The target is the replication initiation control protein YabA from Streptococcus mutans serotype c.

Target sequence: MDKKDLFDVFDGFSQNLMETLAEAEALKKQVQDLVEQNASLRLENDKLRDRLSHFSQMEESDPSSKAISSRKENLENIYEDGFHICTFFYGQRRENNEDCAFCMELLYRE

Starting minibinder: SPAAIIEEAIQLLRLAKERAKAKGLPVPSEAYRMEAELELMREMPSPASVEYAKEQAEKFKNFLQ

All structures and outcomes here are computed, not measured, so real binding may differ.

What happens when E30→V is made in the binder's second helix? The mutant ranks about the same as the starting design, which stays. The glutamate hydrogen-bonds to the target's H84 and the backbone of E95, whereas valine keeps only the contact with target F89. Removing a negative charge beside E95, and a new hydrogen bond to that residue from binder S29, may offset the loss.

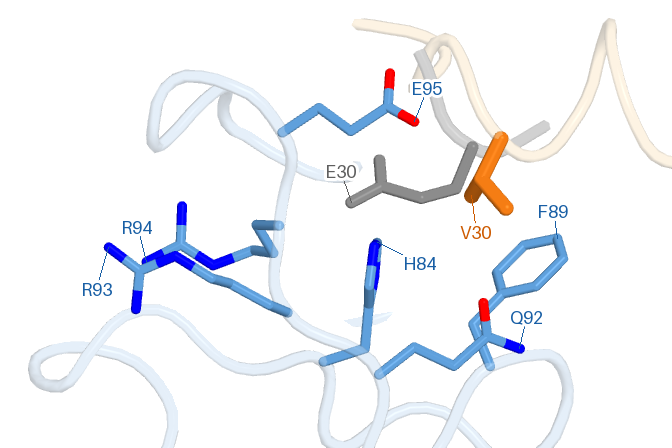
E30→V, with the old side chain gray, the new one orange, and target residues, including H84, F89 and E95, blue. Dashes in these pictures mark polar contacts in a single prediction; some don't hold up in repeat predictions, and the text doesn't count them.

How does the binder fare with A31→Y in helix 2 and F63→M in helix 3? The calculation shows no real preference, and neither is kept. Tyrosine lies against the target's F88, F89 and F102, where alanine only grazed the last two. Methionine holds on to F88 and F102 but loses target E105. The mutations could be cancelling out, or each could be neutral.

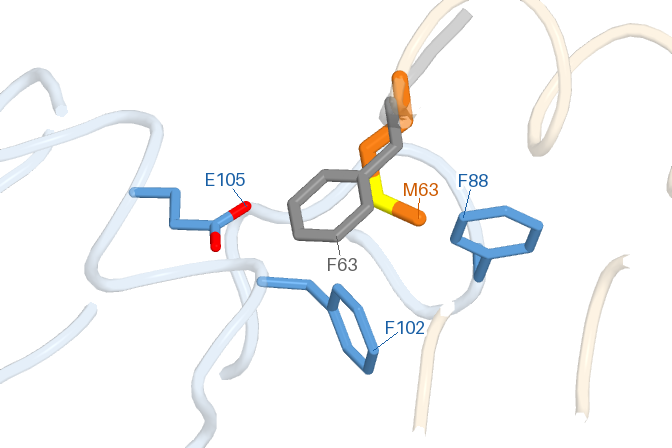
F63→M with target F88, F102 and E105.

What about P28→W, in the loop after the binder's first helix? This mutant is predicted to bind more weakly and is dropped. Tryptophan keeps proline's contacts with target C100 and F102 and adds A101, but binder A16, L25 and P26 each lose a partner. Replacing a small, rigid ring with a bulky one may unsettle the loop.

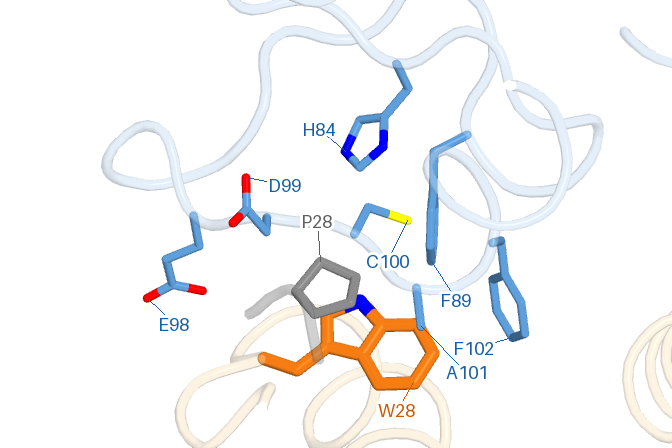
P28→W among target residues including C100, A101 and F102.

What do A4→P and A16→L, both in helix 1, do together? They are expected to enhance affinity, and the mutant becomes the best design so far. Position 4 has no stable contact with the target before or after. At 16, alanine touches only target F102, while leucine also reaches F88, and binder F63 now meets target L106. Fuller hydrophobic packing on these aromatic rings is a plausible cause, though neither mutation is tested alone.

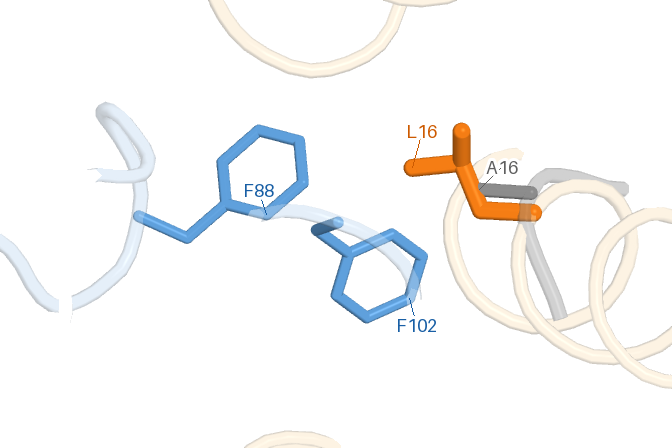
A16→L with target F88 and F102.

With P4 and L16 in place, how much does Y52→Q in helix 3 matter? Predicted binding hardly moves, so tyrosine stays. Its ring rests on the target's R42 and L43, while glutamine touches A39 instead. A new salt bridge from binder E51 to target K47 may help make up the difference.

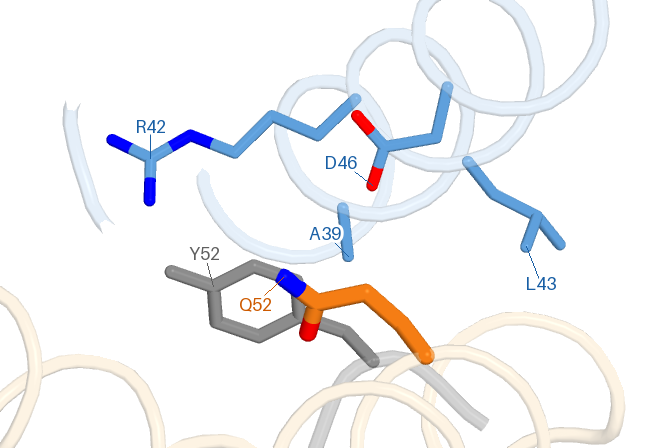
Y52→Q with target A39, R42, L43 and D46.

Back in helix 2, what comes of E30→N? It is disfavored by the calculation, and glutamate remains. Asparagine hydrogen-bonds to the target's H84 and Q92 and still touches F89, but lets go of E95. That loss is tempting to blame, yet valine also gives up E95, at no apparent cost to the starting design. The contacts alone do not explain the difference.

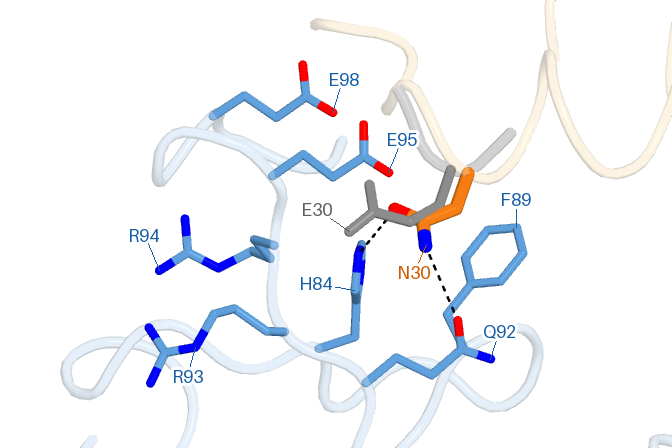
E30→N among target residues including H84, F89, Q92 and E95.

Does adding a charge to helix 1 through L15→R change anything? The ranking is essentially level, and the mutation is set aside. Neither side chain holds a contact with the target, and shifts elsewhere, including a new salt bridge between binder E43 and target K28, bring no net gain.

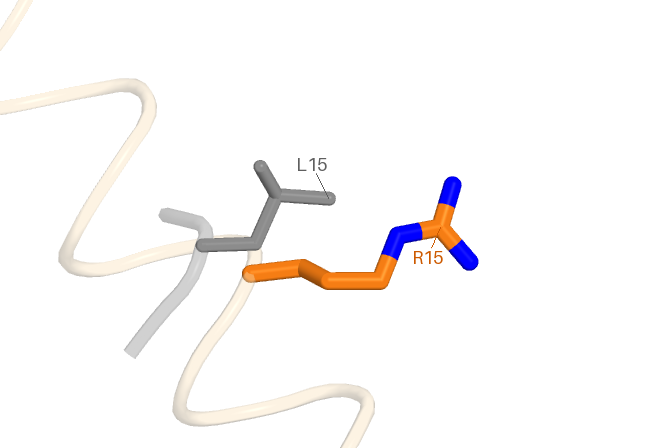
L15→R, with no target residue near enough to show.

What if Q56→M replaces a polar side chain in helix 3 with a hydrophobic one? The mutant is predicted to bind more tightly and takes over as the best design so far. Glutamine's hydrogen bond to target D46 disappears, and methionine only brushes D46 and F88. Meanwhile, binder K59 gains a salt bridge to target D50, and binder M44 reaches target V35. The benefit may come from these adjustments, or from a nonpolar neighbor suiting F88, since methionine's own contacts are slim.

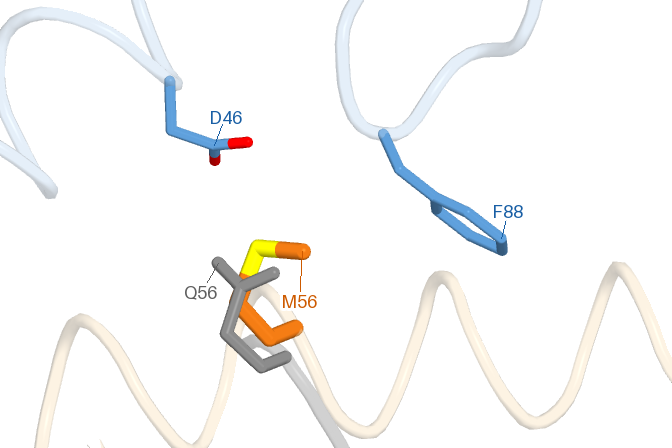
Q56→M with target D46 and F88.

Now that the binder carries M56, how does L15→R fare? It is again neither favored nor disfavored, and leucine is retained. Position 15 still has no lasting target partner, and a new hydrogen bond from binder K23 to the backbone of target E110 makes no evident difference.

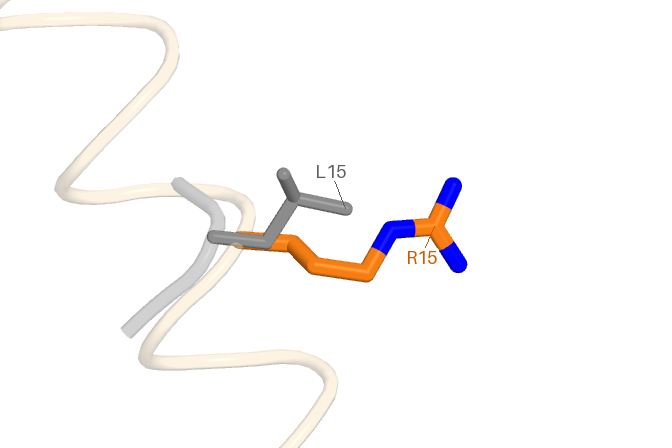
L15→R, with no target residue within drawing range.

What follows from pairing A31→Q with E37→S in helix 2? Expected affinity is about unchanged, so both are left behind. Glutamine settles against target F102, which alanine scarcely reaches. Serine trades glutamate's salt bridge with target R42 for a hydrogen bond and packing with the same arginine. This suggests that a neutral polar partner can serve R42, at least in this pairing.

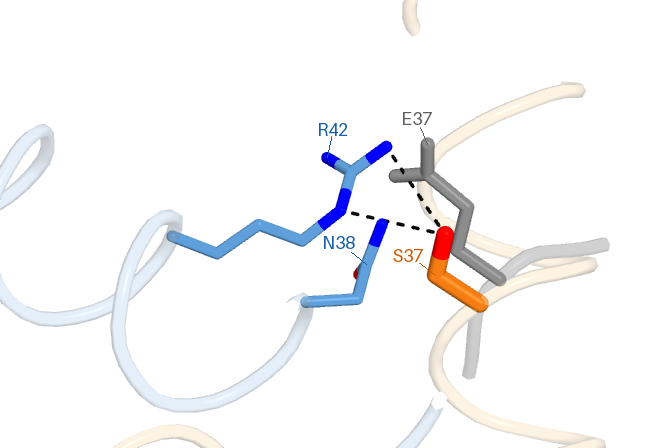
E37→S with target N38 and R42.

And A36→E, also in the binder's second helix? It ranks slightly better, making this the best design so far. Neither alanine nor glutamate steadily touches the target here, so the contacts offer no explanation for the small gain.

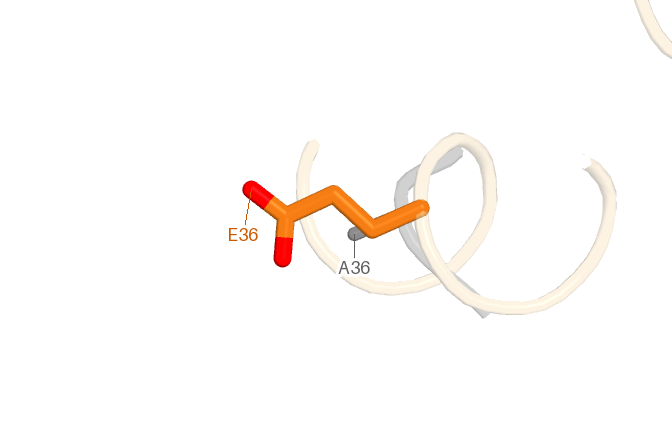
A36→E, with no target residue close enough to appear.

How do two aromatic rings in helix 1, from L16→F and K23→Y, play out? The mutant ranks on a par with the best design so far and is not adopted. Phenylalanine keeps target F102 but exchanges F88 for A101. Tyrosine forfeits lysine's salt bridge to target E105 and finds no regular partner. New packing elsewhere, such as binder L25 on target M104, may compensate, but the two mutations' effects cannot be separated.

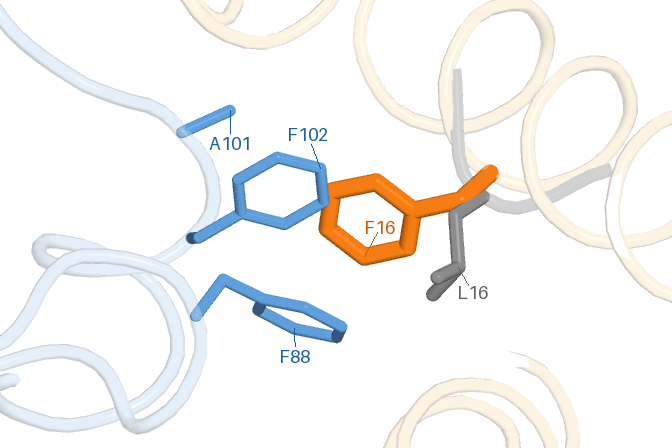
L16→F with target F88, A101 and F102.

What does R33→K, one positive side chain for another in helix 2, do? The calculation treats the two about equally, and arginine stays. Its salt bridge to target E95 is lost, and lysine sits near the like-charged target R42. Both changes sound costly, so the even result suggests that this bridge contributes little.

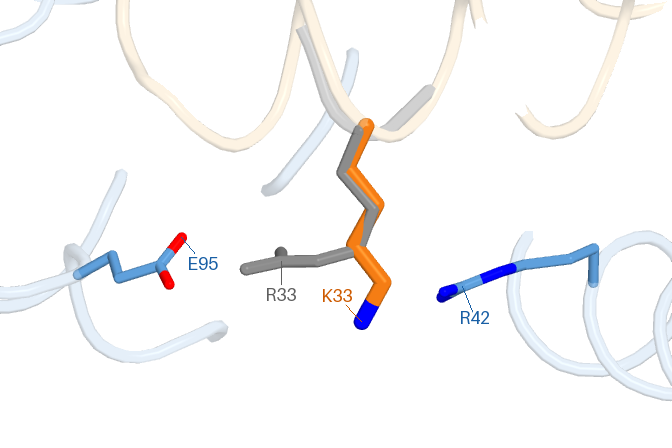
R33→K with target R42 and E95.

What is the effect of S49→M, early in helix 3? It is expected to reduce affinity, and serine is kept. Serine only skims target A39, while methionine presses against target V35 and E36. However, binder M44 loses target V31 and V35, and binder A48 loses target A39. The larger side chain may be displacing neighbors that already fit well.

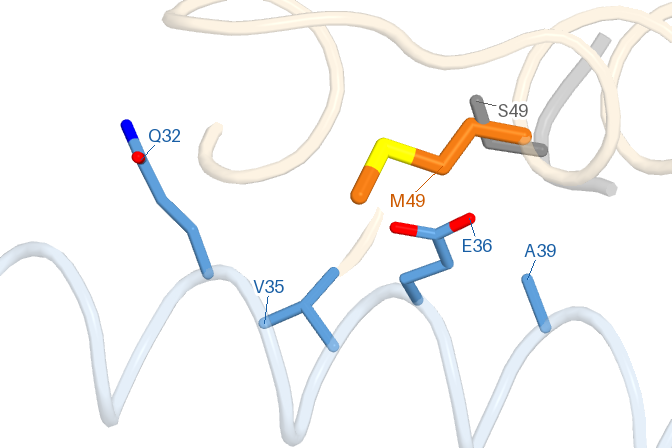
S49→M with target Q32, V35, E36 and A39.

The best design overall carries A4→P, A16→L, A36→E and Q56→M. It ranks far better than the start, and its interface is predicted with moderate confidence.

Final sequence: SPAPIIEEAIQLLRLLKERAKAKGLPVPSEAYRMEEELELMREMPSPASVEYAKEMAEKFKNFLQ

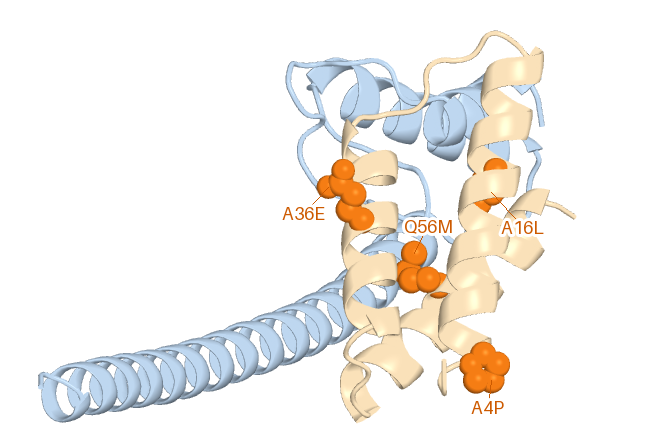
The final complex, with the target pale blue, the binder pale orange, and side chains that differ from the start as orange spheres.

So what does YabA want from a binder? The predictions favor hydrophobic side chains over its F88, F89 and F102, supplied by binder L16, P28, M34, M56, F60 and F63. Binder L40, M41, M44, A48 and Y52 add packing along the target helix from V31 to L43. Complementary charges surround these patches: binder R19 and K23 meet target E105, binder K59 meets target D46 and D50, and binder E37 and E51 meet target R42 and K47, although the bridges from positions 23, 33 and 37 appear replaceable.

On the binder, the predictions also favor proline at 28, a small residue at 49, and glutamate or valine over asparagine at 30. They argue against bulk that wins new contacts at its neighbors' expense, as tryptophan at 28 and methionine at 49 appear to do.